The target is a phytocyanin domain-containing protein from Dendrobium.

Target sequence: MAQQRLWVALLVILLLKSKPTESNHYVVGDNEGWTYGVSSWPKGKVFYHNNVLVCMYEAVFNYQAGFHNVVRVNRHEYETCQPNPNSKTYDSGHDELRLKRGMNYFICSVPGHCHDGGMNISINAL

Starting nanobody, numbered sequentially rather than by an antibody scheme: QVQLQESGGGLVQAGGSLRLSCAASGNISGINVTGWYRQAPGKERELVAGIFKSGDTHYADSVKGRFTISRDNAKNTVYLQMNSLKPEDTAVYYCAVFKRSRTDSGTWYTYWGQGTQVTVSS

This is the structural model for those sequences.
Amino acid sequence: MAQQRLWVALLVILLLKSKPTESNHYVVGDNEGWTYGVSSWPKGKVFYHNNVLVCMYEAVFNYQAGFHNVVRVNRHEYETCQPNPNSKTYDSGHDELRLKRGMNYFICSVPGHCHDGGMNISINAL
Amino acid sequence: QVQLQESGGGLVQAGGSLRLSCAASGNISGINVTGWYRQAPGKERELVAGIFKSGDTHYADSVKGRFTISRDNAKNTVYLQMNSLKPEDTAVYYCAVFKRSRTDSGTWYTYWGQGTQVTVSS
């Protein structure tokens, strides 16, 4: 009796605490997606960081696979459009990347796309 | 304030060739990228080829080796030479230019042409 009630209470507590984390997506470039000149897209927008205990906030990159890619970079790599050779490159055509608190930098590393094509964004996630 | 005039579309037999032209006028200084896009009925618009201010070019895998993008700076015109055409290339072809503002830090402007129909019969 007491042991069964304890297990039932623990199960109910686990079920009540196992709420799905809400997912919020920032679609980079809106309807145009991750494409040339997207660097101006963040202007005037407010972004929040991914906190798995509260809400998941991700940037979503939609593009033609084989034409572009997505690389998370640091500030220097962003400013020079030169990613670290060991950086993970996303190239699926639909990439969802979690936003970290503070500055997040993303580029397309295909030659010319960042430097001349404006395929770089900086996001300050609160 | 960039106006784009597309031309050169039409009906062609499979295996044939067409050359599309995209003539730019108006405030054309500072164009960074010119791209050719296409949209077939019931499909999303896709990028076909692009040419950067530097002269560098890039192509979709589906057209590599068959299509060539080029630019004549004296005429402010970008061309798409389309060879070995296939029925799958049937679409409305659009040119677009991507221009970075010199006065509004980091802002980009996009301008589109009206489109030209390319139909490839088998």
């Amino acid at each position: 009796m007491a042991q069964q009630r304890l297990w039932v209470a623990l199960l109910v507590i686990l079920l009540l605490k196992s709420k799905p984390t809400e997912s919020n997506h920032y679609v980079v470039g809106d309807n145009e997606g991750w494409t040339y000149g997207v660097s101006s897209w963040p202007k005037g927008k407010v972004f929040y960081h991914n906190n798995v205990l509260v809400c998941m906030y991700e940037a979503v990159f939609n593009y033609q696979a084989g034409f572009h890619n997505v690389v998370r970079v640091n500030r220097h790599e962003y400013e020079t459009c030169q990613p670290n050779p060991n950086s993970k490159t996303y190239d699926s055509g639909h990439d969802e990347l979690r936003l970290k608190r503070g500055m997040n930098y993303f580029i397309c590393s295909v030659p010319g796309h960042c430097h001349d094509g404006g395929m770089n964004i900086s996001i300050n996630a609160l | 304030q960039v106006q784009l005039q597309e031309s050169g579309g039409g009906l062609v037999q499979a295996g044939g060739s067409l050359r599309l032209s995209c003539a730019a006028s108006g405030n054309i200084s500072g164009i960074n990228v010119t791209g050719w896009y296409r949209q077939a009925p019931g499909k999303e618009r896709e990028l076909v080829a692009g040419i950067f201010k530097s002269g560098d070019t890039h192509y979709a895998d589906s057209v590599k080796g068959r299509f060539t993008i080029s630019r004549d700076n004296a005429k402010n015109t970008v061309y798409l030479q389309m060879n070995s055409l296939k029925p799958e290339d049937t679409a409305v072809y659009y040119c677009a230019v991507f221009k970075r503002s010199r006065t509004d830090s980091g802002t980009w402007y996009t301008y589109w042409g009206q489109g030209t129909q390319v139909t490839v019969s088998s």

None of these binders was made or assayed; all structures and binding effects are predictions.

The first step introduces N32S/Y59L, and predicted binding is essentially unchanged. In CDR1, serine keeps the hydrogen bond that asparagine makes to the backbone of target D116, so either small polar side chain seems to serve. In CDR2, residue 59 only grazes target F67, whether it is tyrosine or leucine. Binder R100 gains a hydrogen bond to the backbone of target H115, with no evident net benefit. The starting design remains the running best.

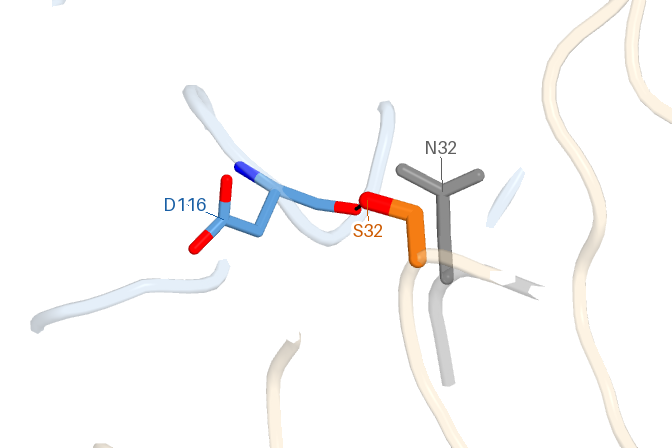
N32S is shown beside target D116, with the old side chain in gray, the new one in orange and the target in blue. Throughout, dashed lines are the polar contacts of just the one model drawn; the description keeps to bonds found in a majority of the models.

H58F/Y59I/F98V underperforms the starting design in silico. Phenylalanine at CDR2 position 58 keeps histidine's contact with target F67 and also reaches target Y36, while binder I59 stays peripheral. In CDR3, V98 still rests on target Y36, and binder W108 gains a backbone hydrogen bond to target S40. These contacts do not explain the loss, although valine may cover a tyrosine ring less well than phenylalanine does. The mutations are dropped.

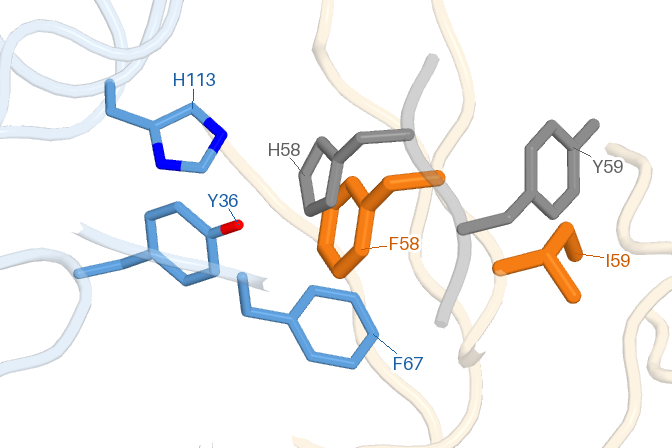
H58F and Y59I are shown with target Y36, F67 and H113.

With N32R/F52N/S54Y/D104Y, computed binding goes down sharply. No reliable complex emerges, so only the old contacts can be read. Binder F52 lay against target Y36, G112, H113 and D116, a broad surface that a small polar asparagine probably cannot cover. The step also replaces binder N32, which bonded to target D116, binder S54, which skimmed that residue, and binder D104, which formed a salt bridge with target K43. The starting design stays.

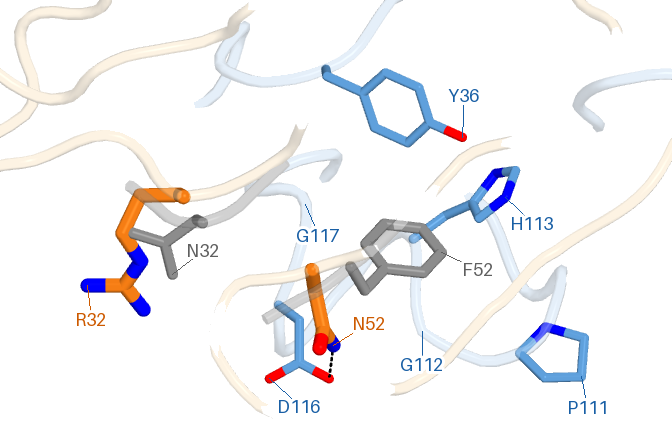
F52N and N32R appear with target Y36, P111, G112, H113, D116 and G117.

The CDR3 pair F98Y/T110K is predicted to be beneficial. Tyrosine preserves the aromatic packing on target Y36. Binder T110 had no stable partner, whereas the longer, positively charged lysine forms a salt bridge with target E32, a plausible source of the gain. Elsewhere, binder S54 now hydrogen-bonds to target D116 through both backbone and side chain, framework L47 trades target Y36 for H68, and binder D104 loses its salt bridge. Both mutations enter the running best.

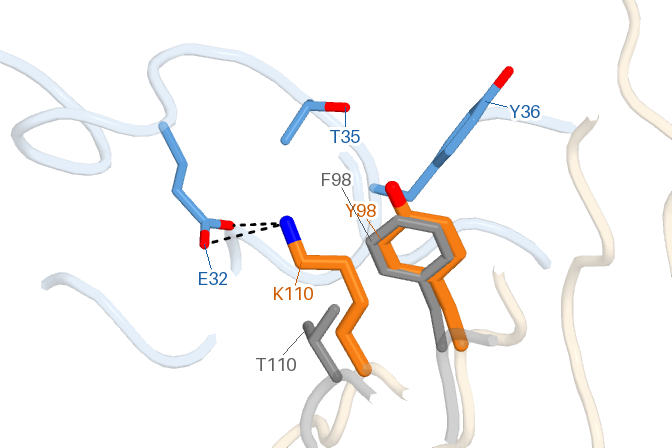
F98Y and T110K are drawn with target E32, T35 and Y36.

Predicted binding is greatly reduced by N32L/Y98R/S105L/T107V. Leucine has no polar group with which to keep the hydrogen bond from position 32 to target D116. Binder R98 still lies on target Y36 and even bonds to its backbone, but a flexible, charged chain may be a poor substitute for a ring. CDR3 positions 105 and 107 have at most glancing contacts before and after, which makes 32 and 98 the likelier causes. None of the four is kept.

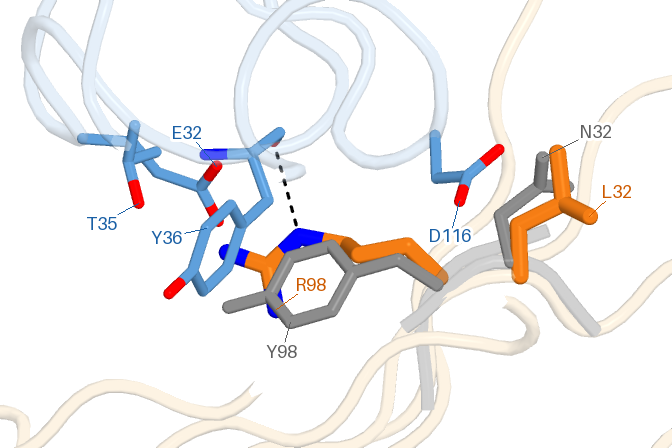
Y98R and N32L are shown with target E32, T35, Y36 and D116.

N32F/Y98S is predicted to be strongly deleterious, and the binder can no longer be placed with confidence. In the running best, binder N32 bonds to the backbone of target D116 and binder Y98 covers target Y36. The mutations put a bulky nonpolar ring at the polar site and a small hydroxyl at the aromatic one, so both could be mismatched. The running best is unchanged.

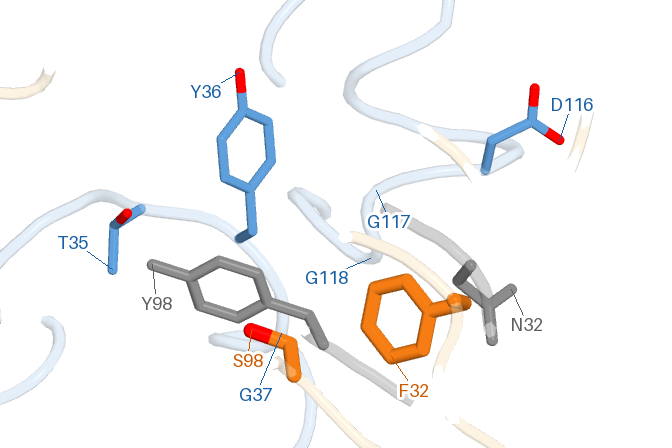
N32F and Y98S appear with target T35, Y36, G37, D116, G117 and G118.

F52L/G106N/W108F outperforms the running best in silico. Binder L52 retains target G112, H113 and D116 but gives up Y36, which framework L47 touches again. Binder F108 keeps tryptophan's packing on target G37, G117 and G118, where the absence of side chains lets a flat ring approach the backbone, but it loses the hydrogen bond to target S39. Where binder G106 only brushed target S40, N106 packs against S39 and S40 and bonds to both through its own backbone. Binder R100 also bonds to the backbone of target H115. The credit cannot be divided, and all three mutations are carried forward.

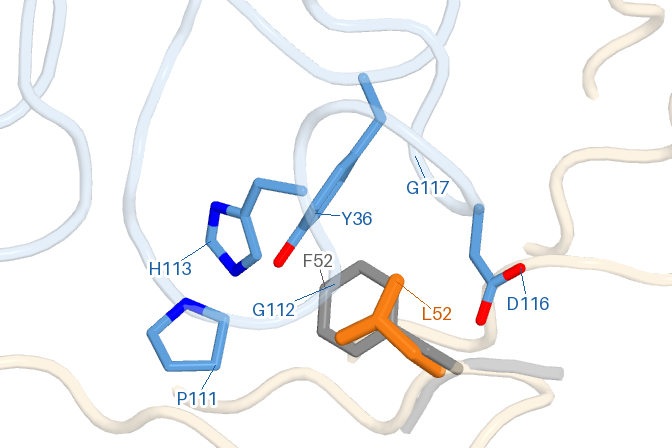
F52L is shown among target Y36, P111, G112, H113, D116 and G117.

After V33T/D56G/Y98R, computed binding goes down steeply. Binder T33 touches target Y36 as valine did, but glycine at 56 loses the contact with target P111, and binder L52 shifts from target H113 and D116 to Y36. Binder R98 keeps its packing on target Y36, bonds to that residue's backbone and forms a salt bridge with target E32. The added polar contacts apparently cannot offset the missing ring, the disturbed CDR2 or the more polar residue 33. The variant is discarded.

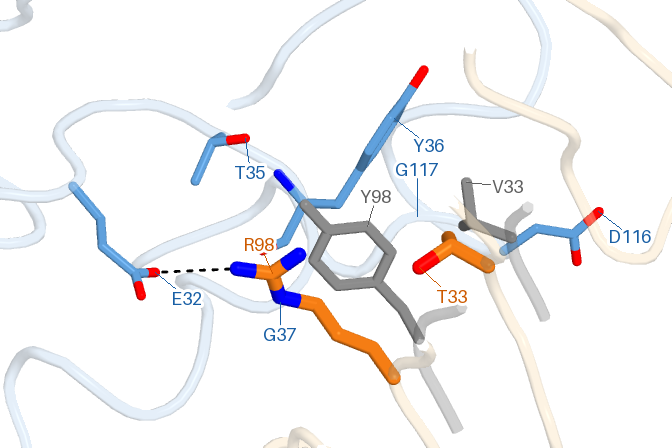
Y98R and V33T are drawn with target E32, T35, Y36, G37, D116 and G117.

V33H/L52Y/D56Y is predicted to be very harmful and yields no trustworthy bound structure. Previously, binder V33 sat on target Y36, while binder L52 and D56 covered target P111, G112, H113 and D116. All three replacements are larger rings with polar groups, so crowding is a reasonable guess. Size at 52 alone is a weak explanation, because phenylalanine fitted there earlier. The running best stands.

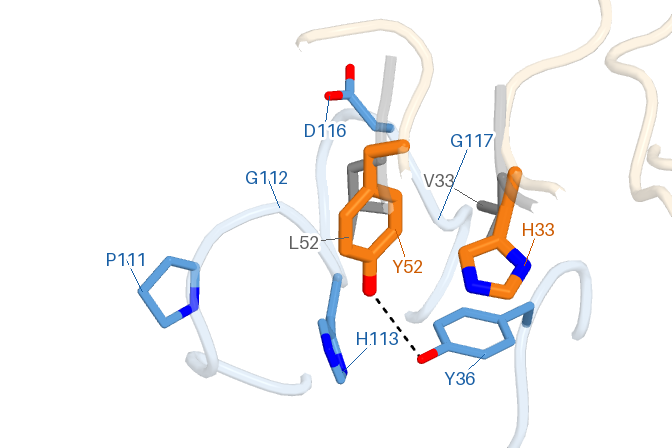
L52Y and V33H appear with target Y36, P111, G112, H113, D116 and G117.

With N32S/T57I/H58S/K99L, predicted binding is improved. Binder S32 maintains the bond to the backbone of target D116. Binder H58 had bonded to the backbone of target G66 and packed against F67 and V110; the smaller serine keeps F67 and hydrogen-bonds to target H113 instead. Binder D56 extends its packing to target G112, while binder N106 and F108 lose a little of theirs. Positions 57 and 99 have no lasting target contact in either form, so any effect from them is probably indirect. A better seated CDR2 may explain the gain, and all four mutations join the running best.

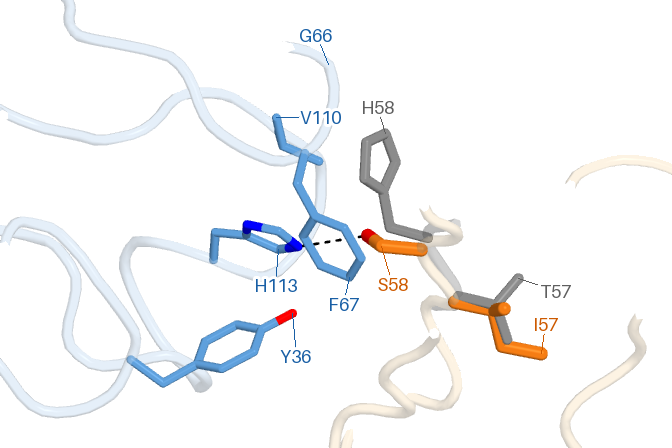
H58S and T57I are shown with target Y36, G66, F67, V110 and H113.

S32G/L52F/S58N/N106G underperforms by a wide margin in silico. Glycine at 32 forfeits the hydrogen bond to target D116. Binder N58 keeps serine's partners, and binder G106 keeps the backbone bonds to target S39 and S40, though not the packing on S39. Binder F52 actually touches more than leucine did, adding target Y36, H113 and G117, so broader contact is no guarantee of a gain. The missing bond at 32 is a plausible cause, but it is not isolated. Nothing is carried forward.

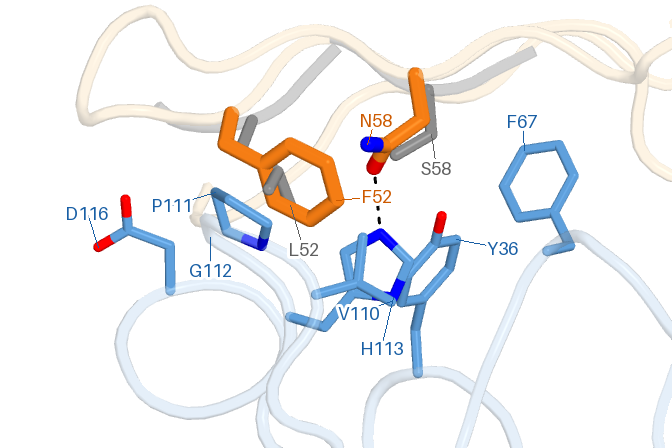
L52F and S58N are drawn with target Y36, F67, V110, P111, G112, H113 and D116.

The combination S32G/S54V/Y59R/R100M is predicted to be highly deleterious. Binder G32 and V54 lose the hydrogen bonds that the two serines made to target D116, and binder M100 loses arginine's bond to the backbone of target H115. Position 59 remains at the edge of the interface. Binder L52 also slips off target D116, and binder D56 off target P111 and G112. Removing several polar anchors from one short target helix probably loosens the packing around it. The running best is retained.

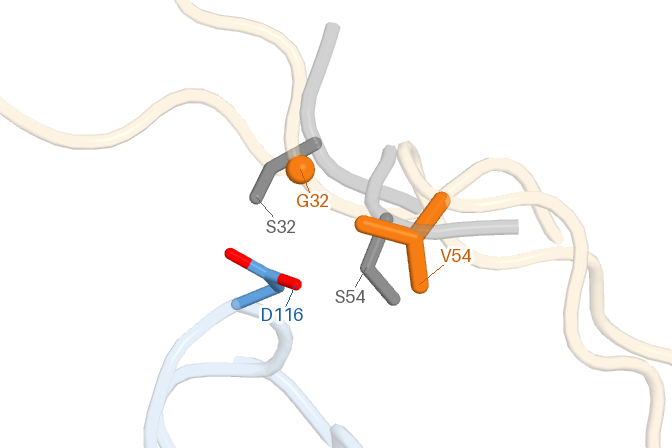
S54V and S32G are shown beside target D116.

Computed binding goes down markedly with S32Y/L52I/S54H/D56L. Binder Y32 leans on target D116 without serine's hydrogen bond, and binder H54 makes only a faint contact where serine was bonded. Binder I52 keeps leucine's partners and adds target H113, while binder L56 holds target P111 but loses G112. As in the previous step, target D116 is deprived of both serines, which suggests that bulk cannot replace well-placed small donors. These mutations are set aside.

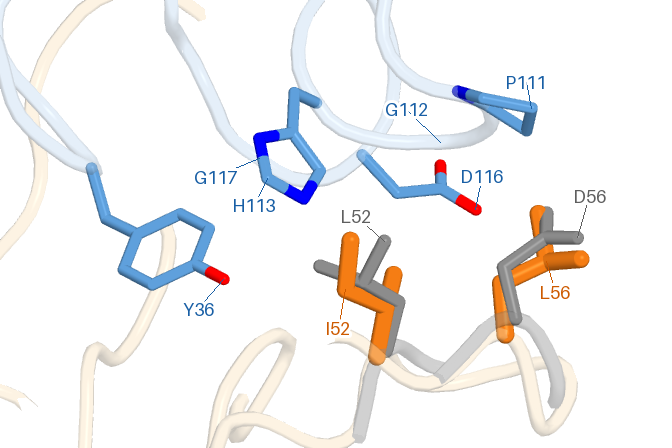
L52I and D56L appear with target Y36, P111, G112, H113, D116 and G117.

Y98F/N106V is predicted to be about neutral. Phenylalanine rests on target Y36 as tyrosine does. Binder V106 keeps the hydrogen bonds to target S39 and S40, which use the binder's main chain and so need no asparagine, and it packs against both residues. Unless the two effects cancel, the hydroxyl at 98 is dispensable, which hints that T110K mattered more in the earlier F98Y/T110K gain. The running best keeps Y98 and N106.

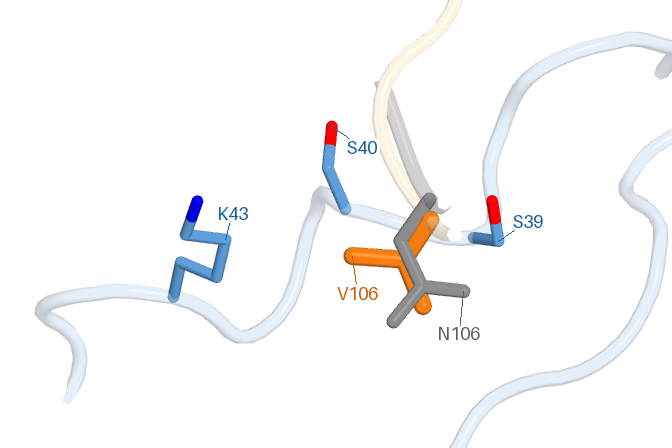
N106V is shown with target S39, S40 and K43.

For V33E/D56Q/F108S, predicted binding is severely reduced, and no dependable complex is obtained. Judging from the old contacts, glutamate puts a charge where binder V33 met the ring of target Y36, and serine removes the flat face that binder F108 laid on target G37 and G118. Glutamine at 56 may also disturb the fit against target P111 and G112. The individual effects cannot be separated, and the variant is rejected.

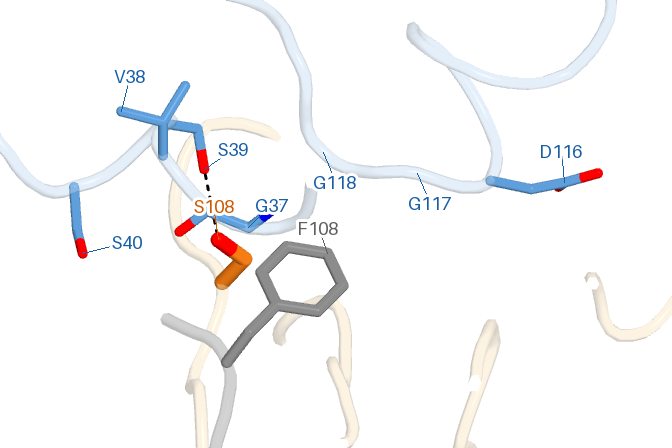
F108S is drawn with target G37, V38, S39, S40, D116, G117 and G118.

The best design overall carries N32S/F52L/T57I/H58S/F98Y/K99L/G106N/W108F/T110K. It far outperforms the starting nanobody in silico, and its interface is modelled with confidence.

Final sequence: QVQLQESGGGLVQAGGSLRLSCAASGNISGISVTGWYRQAPGKERELVAGILKSGDISYADSVKGRFTISRDNAKNTVYLQMNSLKPEDTAVYYCAVYLRSRTDSNTFYKYWGQGTQVTVSS

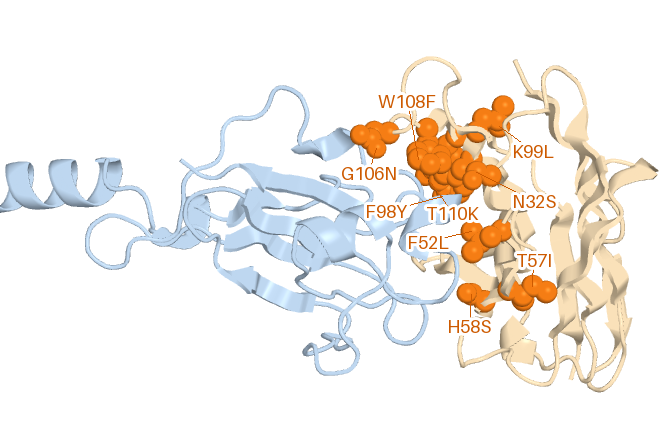
The whole final complex is shown with the target in pale blue, the binder in pale orange and the side chains that differ from the start as orange spheres.

Against this target, the predictions favor a binder that offers hydrogen bonds to the short helix around target D116. Small polar side chains suit this role: serine or asparagine at binder position 32 and serine at 54 for target D116, and serine at 58 for target H113. Binder R100 adds a bond to the backbone of target H115, while binder L52 and D56 pack alongside, around target G112.

Nearby, the predictions favor nonpolar and aromatic surfaces. Binder V33, L47 and a tyrosine or phenylalanine at 98 surround target Y36, framework L47 and A60 meet target F67, and a ring at binder position 108 lies on target G37 and G118. Lysine at binder position 110 complements target E32. Position 106 bonds to target S39 and S40 through its backbone and appears to accept either asparagine or valine.

Because every step changes several residues, the warnings are inferences from combinations. The predictions disfavor glycine or bulky residues at binder position 32, loss of the serine at 54 or the aspartate at 56, polar or charged replacements at 33, and removal of the aromatic ring at 98 or 108.